# Designing a minibinder against a DUF4920 protein

A lone tryptophan sits in a loop of the target, a DUF4920 domain-containing protein from Pseudomonadota. The site around it spans loops, strands and a helical stretch, and the binder is a three-helix miniprotein of 63 residues. Every structure and binding effect described here is a computational prediction, not a measurement.

Target sequence (possibly one domain of the protein): MQRILVSLALFAAIGLAHAGEAVHFGKPLPSTAPVAVADAVAAFDQHAGKPQRFSGRIVEVCQAEGCWMVLEDNGQTARVMFKDHAFLIPKDSSGRAQVGGVLSRKELTPEQVAHLQEDGKGLAVSPVEYRILADGLEIEAGPKS

Starting binder: GGLSPREFRRALRRFLRYLRRDDPDAIQAFFEEYLTFMSDAQQRRIMRLFRRWRRRRARRARQ

The two are predicted to dock like this:
């Protein structure tokens, strides 16, 4: 009881004290602890198909309009699509982020793999793409944007 | 990068059909299937059409 009340007060205080440290898009994230992308993929059946909170580092952002991004954790990537395109993110977004969304996977055709490798930033592209359809995103403030 | 002109024309025709049908689930599935494989210019064109459809849909919902 008391720890929950302190946590709620800390969130309010953190929000006021950290107004410039985190940037939020879309809906509030689930209140559960975040699962790192690598852990979520390693236990895919446990984490897929339901709303969850995921964490990783932004390694690629859509250069057209900021309409998707790629998160990375320990070499494992997931493509984050924004549900209904309800929000877009700055094309120069970077650093660590958390997303609220649904994990899935897609088997890619050879042509799709080739397209991603042409557009990629040196990341390995496998024939299986892990995806998060996100309705919420928090980007942590870093030393560089 | 991006889809070939033939691939893009086919995707665009499908997308326009989904917009005409006012089918948001098909539109979302289209984005998941095609958007990230498109060039920046192709993505911008798709997104402009989508935003126009969304504005029209919002106006109809108020009526």
């Amino acid at each position: 009881m008391q720890r929950i009340l302190v946590s709620l007060a800390l969130f309010a205080a953190i929000g006021l004290a950290h107004a410039g440290e985190a940037v939020h898009f879309g809906k509030p994230l689930p209140s559960t602890a975040p699962v790192a992308v690598a852990d979520a993929v390693a236990a895919f059946d446990q984490h897929a198909g339901k709303p969850q909170r995921f964490s990783g580092r932004i390694v690629e952002v859509c250069q057209a309009e900021g309409c998707w991004m790629v998160l990375e954790d320990n070499g494992q990537t997931a493509r984050v699509m924004f549900k209904d395109h309800a929000f877009l993110i700055p094309k120069d977004s970077s650093g660590r982020a958390q997303v609220g969304g649904v994990l899935s996977r897609k088997e890619l055709t050879p042509e799709q793999v080739a397209h991603l490798q042409e557009d990629g930033k040196g990341l390995a592209v496998s024939p299986v793409e892990y995806r998060i359809l996100a309705d919420g995103l928090e980007i942590e403030a870093g030393p560089k944007s | 990068g991006g889809l070939s002109p033939r691939e893009f024309r086919r995707a665009l025709r499908r997308f326009l059909r989904y917009l005409r049908r006012d089918d948001p689930d098909a539109i979302q599935a289209f984005f998941e299937e095609y958007l990230t494989f498109m060039s920046d210019a192709q993505q911008r064109r798709i997104m402009r059409l989508f935003r126009r459809w969304r504005r029209r849909r919002a106006r109809r919902a108020r009526q």

At each step, a script makes substitutions in the parent sequence, the best binder so far.

## Step 1

Is D40V + R44S good or bad for predicted binding? Neither, and the parent sequence stays. Both positions lie in binder helix 3. V40 keeps the aspartate's contact with target Q63 and adds A64, while the short S44 only grazes A64, against which the arginine rests. A small gain may cancel a small loss.

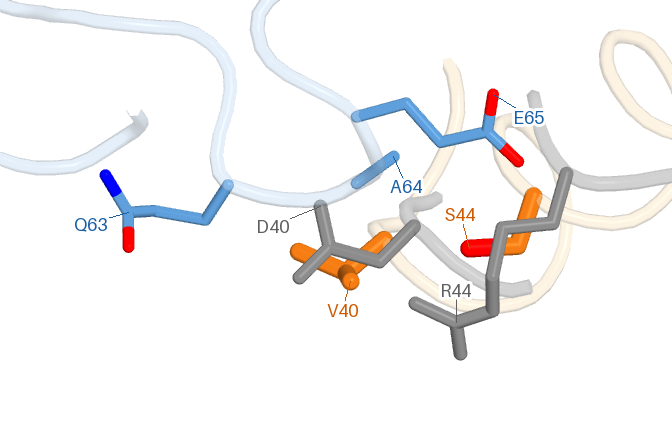
D40V + R44S beside target Q63, A64 and E65, with old side chains gray, new ones orange and target residues blue. Throughout, dashed lines are the polar contacts of just the one model drawn; the description keeps to bonds found in a majority of the models.

## Step 2

In which direction does F37Y + D40E push predicted binding? Downward. F37, in binder helix 2, nestles among target L108, Q112, H115 and L116, but tyrosine holds only Q112 and L116. Binder E40 adds a contact with target A64, so the likelier culprit is the tyrosine, whose hydroxyl may fit poorly beside the leucines.

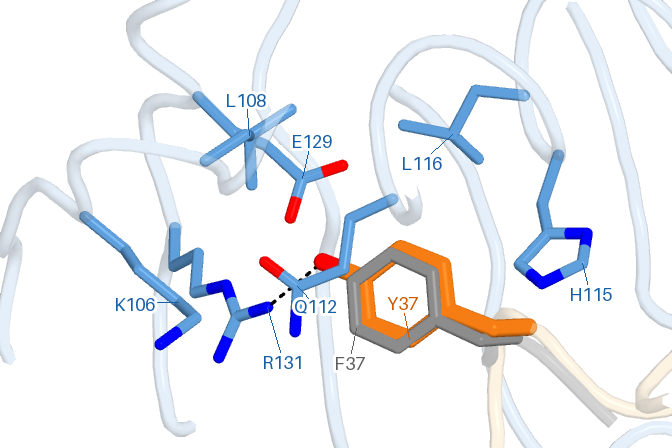
F37Y with target L108, Q112, H115 and L116.

## Step 3

Judge the F31I + T36V variant: does predicted binding drop? No, it holds steady, and neither substitution is kept. In binder helix 2, I31 meets target H85 as the phenylalanine does, and V36 retains the threonine's partners, target W68, R79 and M81. Binder F37 also reaches target K106, to no net benefit.

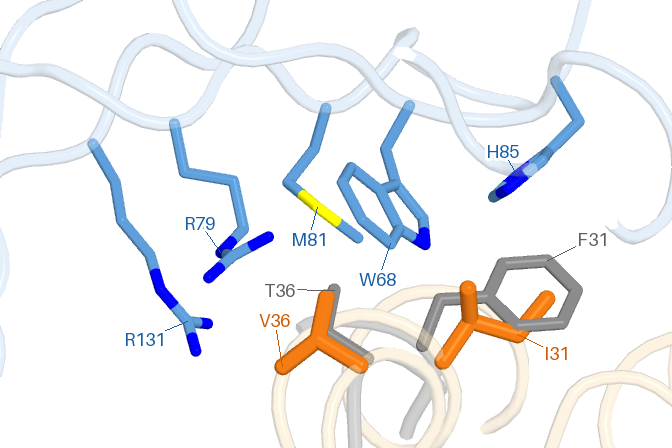
F31I + T36V with target W68, R79, M81 and H85.

## Step 4

Would I regret ordering G1L + F50M? Probably; predicted binding gets worse. Both positions, at the binder's N-terminus and in helix 3, only brush the target before and after. Elsewhere, despite new contacts with target L133 and W68, binder G2 loses its backbone hydrogen bond to target H115, and binder T36 and F37 lose target M81 and L108, respectively. These indirect losses may explain the decline.

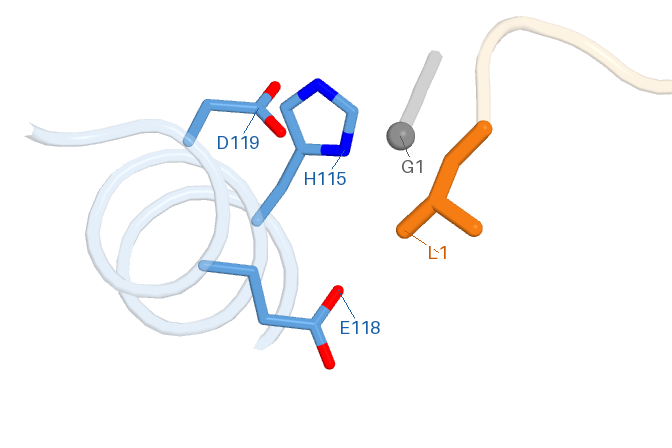
G1L near target H115, E118 and D119.

## Step 5

Is E32F + E33R good or bad for modelled binding? Bad. In binder helix 2, F32 keeps the backbone hydrogen bond to target R131 and lays its ring against M81, R131 and L133. But binder E33's salt bridge with target K106 disappears, and the arginine finds no lasting partner. Added hydrophobic contact apparently fails to pay for removing two acids near basic target residues.

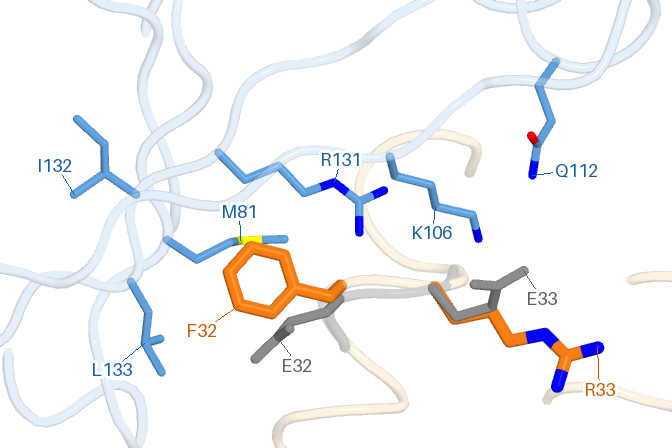
E32F + E33R with target M81, K106, R131 and L133.

## Step 6

Which way does Q43L push predicted binding? Nowhere, so the parent sequence stays. In binder helix 3, leucine keeps target A64 and adds C67, but cannot make the glutamine's hydrogen bond to target W68. Binder L35 takes over from T36 against target W68 and M81, and the salt bridge to K106 lapses. The trade seems roughly even.

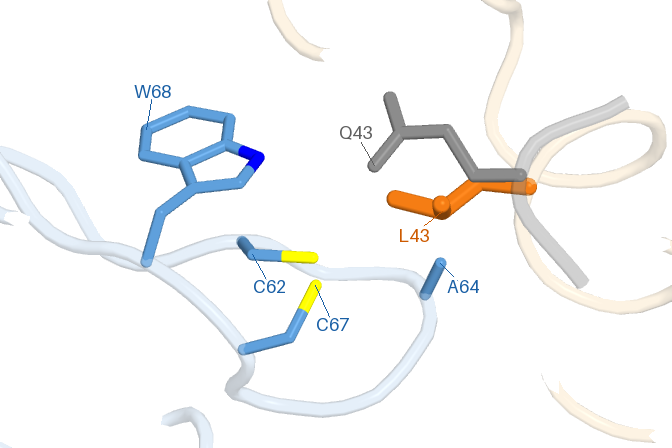
Q43L with target A64, C67 and W68.

## Step 7

Judge T36V on its own: does predicted binding drop? No, it climbs, and this becomes the parent sequence. The partners are still target W68, R79 and M81. Valine resembles threonine in shape but has a methyl in place of the hydroxyl, which probably suits the nonpolar tryptophan and methionine surfaces. By inference, F31I cancels this benefit in step 3.

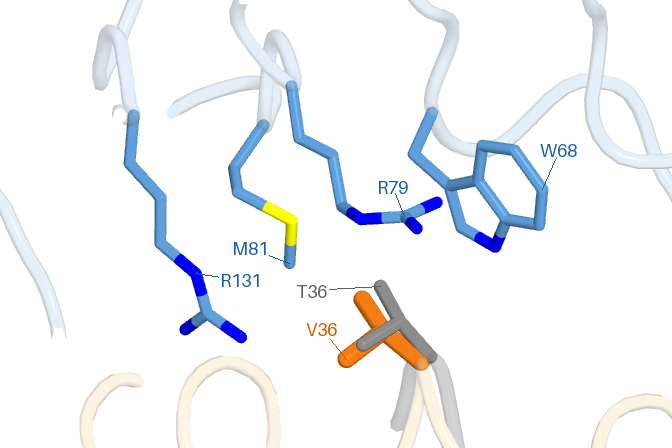
T36V with target W68, R79, M81 and R131.

## Step 8

Is F30A + F50Y an order I'd regret? Not really; predicted binding is about the same, and the pair is set aside. Binder position 30, in helix 2, has no stable target contact either way. Y50 keeps the phenylalanine's contact with target H85, adds D84 and hydrogen-bonds to that residue's backbone. The extra bond brings no evident gain in this pairing.

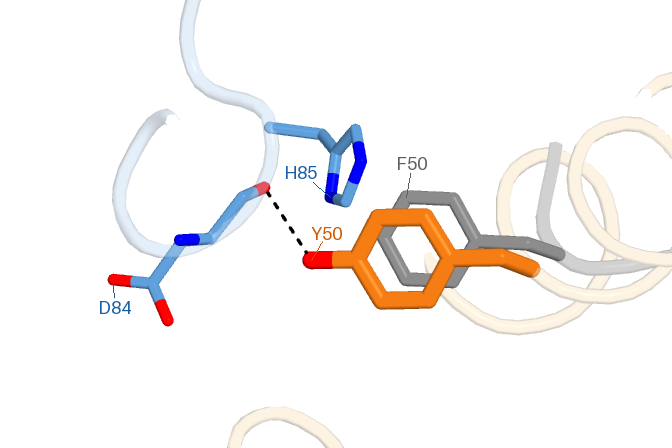
F50Y with target D84 and H85.

## Step 9

Is E7K + E32Y + F37Q + F50N good or bad for predicted binding? Very bad. Some changes look helpful: K7, in binder helix 1, turns a like-charge encounter with target E111 into a salt bridge, and Y32 hydrogen-bonds to the backbone of target I132. However, K7 gives up a hydrogen bond to target H115, and N50 hardly reaches H85. Q37 retains only target H115, abandoning K106, L108, Q112 and L116. Losing the phenyl ring there is plausibly the main cost, though it is not isolated.

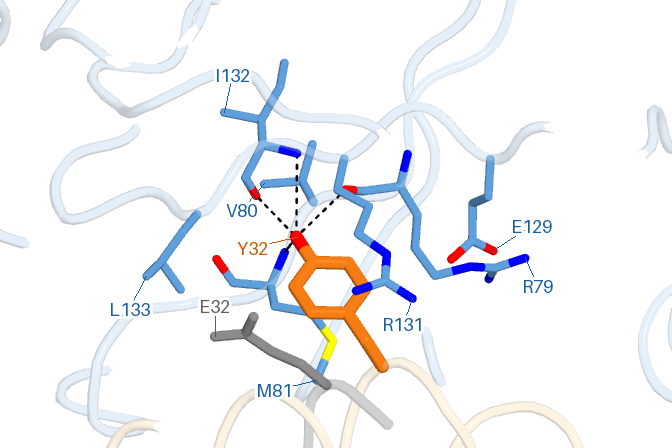
E32Y with target M81, R131 and I132.

## Step 10

In which direction does R21E + E32D + F50Y + R62A push computed binding? Upward, and all four carry forward. Binder D32 preserves the backbone hydrogen bond to target R131, Y50 trades target H85 for contact and a hydrogen bond with D84, and binder Q28 gains target L133. Binder positions 21 and 62 lie off the interface, where losing arginines may ease repulsion within this very basic protein. No one substitution can claim the gain.

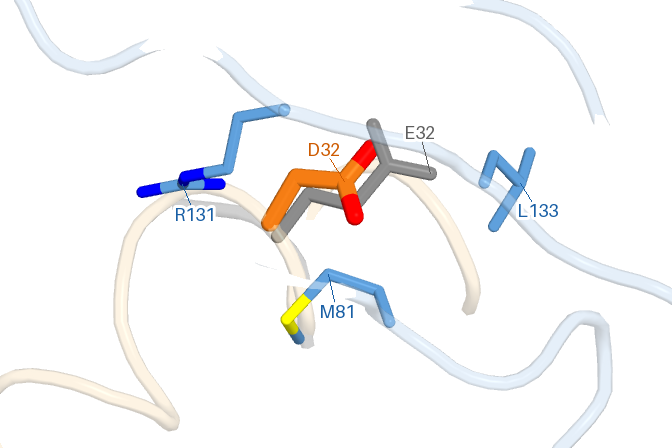
E32D with target M81, R131 and L133.

## Step 11

Judge the Y18S + Y34H variant: does predicted binding fall? No, it rises, giving a new parent sequence. Neither position, in binder helices 1 and 2, holds a contact with the target before or after. The contacts do not explain this result.

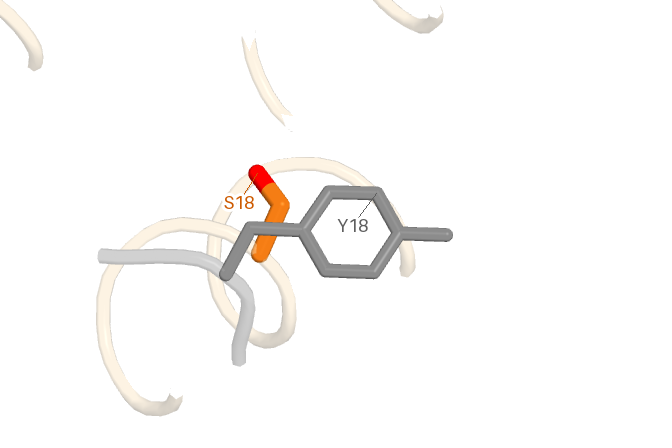
Y18S, with no target residue close enough to draw.

## Step 12

Would I regret ordering P5R + R52Q? Not really; expected binding hardly moves, and the parent sequence stays. Neither position, in binder helices 1 and 3, engages the target. Binder E7 no longer sits close to the like-charged target E111, but that relief yields no clear benefit.

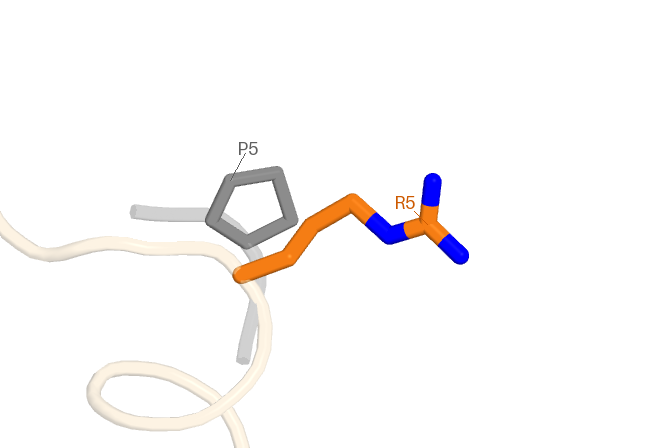
P5R, with no target residue near enough to show.

## Step 13

Is R14E + F30A good or bad for predicted binding? Good, and both are kept. Neither residue engages the target, although binder L35 now meets target W68. Changes in binder helices 1 and 2 may subtly shift how the binder sits. F30A also appears in the neutral step 8, so its own contribution is unclear.

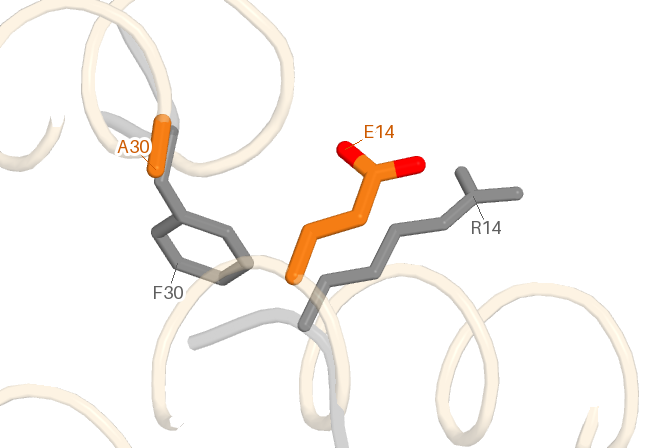
R14E + F30A, with no target residue within drawing range.

## Step 14

Which way does G1R + E7R + D32K + M47S push predicted binding? Sharply downward, and the binder can no longer be placed reliably, so its new contacts are unknown. In the parent sequence, binder E7 hydrogen-bonds to target H115, D32 lies by target R131, and M47, in helix 3, rests against target E65, C67 and H85. Serine could not fill the methionine's space, and lysine might repel R131, but both explanations are tentative.

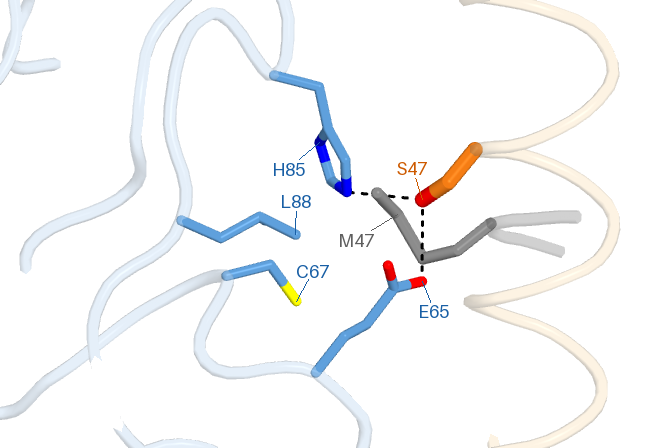
M47S with target E65, C67, H85 and L88.

## Step 15

Judge G1S + G2Y + P5E + F37Y: does modelled binding drop? Yes, steeply. Binder S1 makes new hydrogen bonds to target H115, E118 and D119, and E5 stays off the interface. But Y2 loses the glycine's backbone bond to H115, and Y37 again holds only target Q112 and L116. Binder L3, D40 and Q43 also lose interactions. Together with step 2, this suggests that position 37 tolerates a hydroxyl poorly.

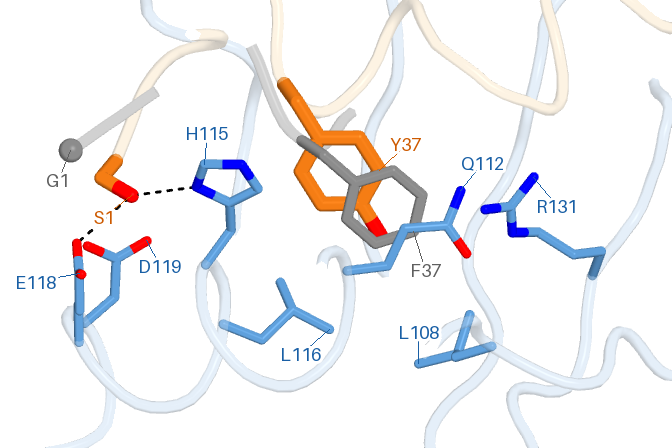
F37Y + G1S with target Q112, H115, L116, E118 and D119.

## Step 16

Is L35I + R51L something I'd regret ordering? Probably; predicted binding weakens. L35, in binder helix 2, reaches target W68 and M81, whereas isoleucine, branched nearer the backbone, holds neither. In helix 3, L51 exchanges a salt bridge with target E65 for contact with L88. Interactions with target A64 and Q112 also fade. Either substitution could be responsible.

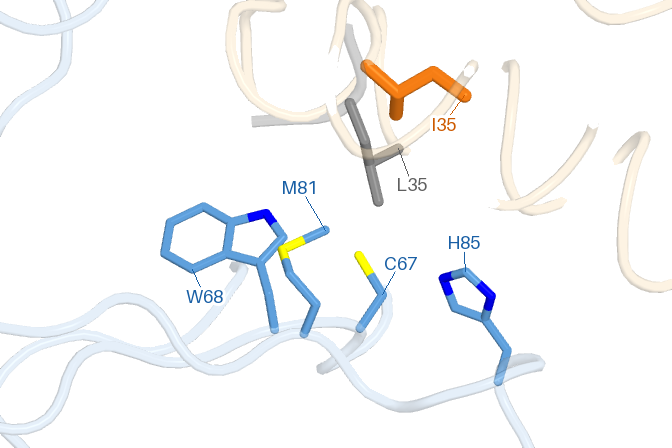
L35I with target C67, W68, M81 and H85.

## Step 17

Is R10A good or bad for predicted binding? Neither, and it is not kept. This position in binder helix 1 has no lasting target contact with either side chain, so removing a positive charge is evidently not always enough to help.

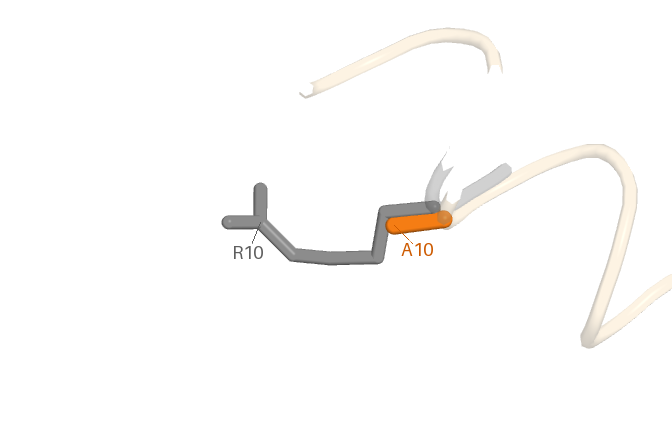
R10A, with no target residue close enough to appear.

## What this target wants

The best design comes from step 13 and carries R14E + Y18S + R21E + F30A + E32D + Y34H + T36V + F50Y + R62A. It is predicted to bind far better than the starting binder, with a confidently modelled interface.

Final binder: GGLSPREFRRALREFLRSLREDDPDAIQAAFDEHLVFMSDAQQRRIMRLYRRWRRRRARRAAQ

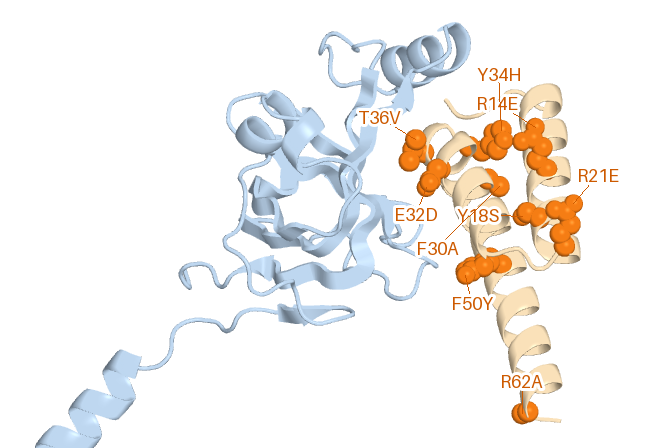
The final complex, with the target pale blue, the binder pale orange and side chains that differ from the start as orange spheres.

The predictions favor a nonpolar center on binder helix 2. L35 and V36 cover target W68 and M81, and F37 fits among target K106, L108, Q112, H115 and L116. T36V is the only gain traced to a single substitution. Binder F31 and M47 add bulky nonpolar contacts with target H85.

Around that center, the predictions favor complementary polar groups: binder E33 facing target K106, binder R51 facing target E65, and an acid at binder position 32 near target R131. Binder Q28, Y50 and R54 hydrogen-bond to the target backbone at D84 and H85, while binder G2, L3 and E7 engage target H115. Binder positions 40, 43 and 44 appear more tolerant, and substitutions away from the interface can help for reasons the contacts leave open.

The predictions argue against tyrosine or glutamine at binder position 37, isoleucine at 35, a small residue at 47 and positive charges at 32 or 33, though each was tried only alongside other substitutions. New peripheral contacts bring no predicted gain when the central ones are lost.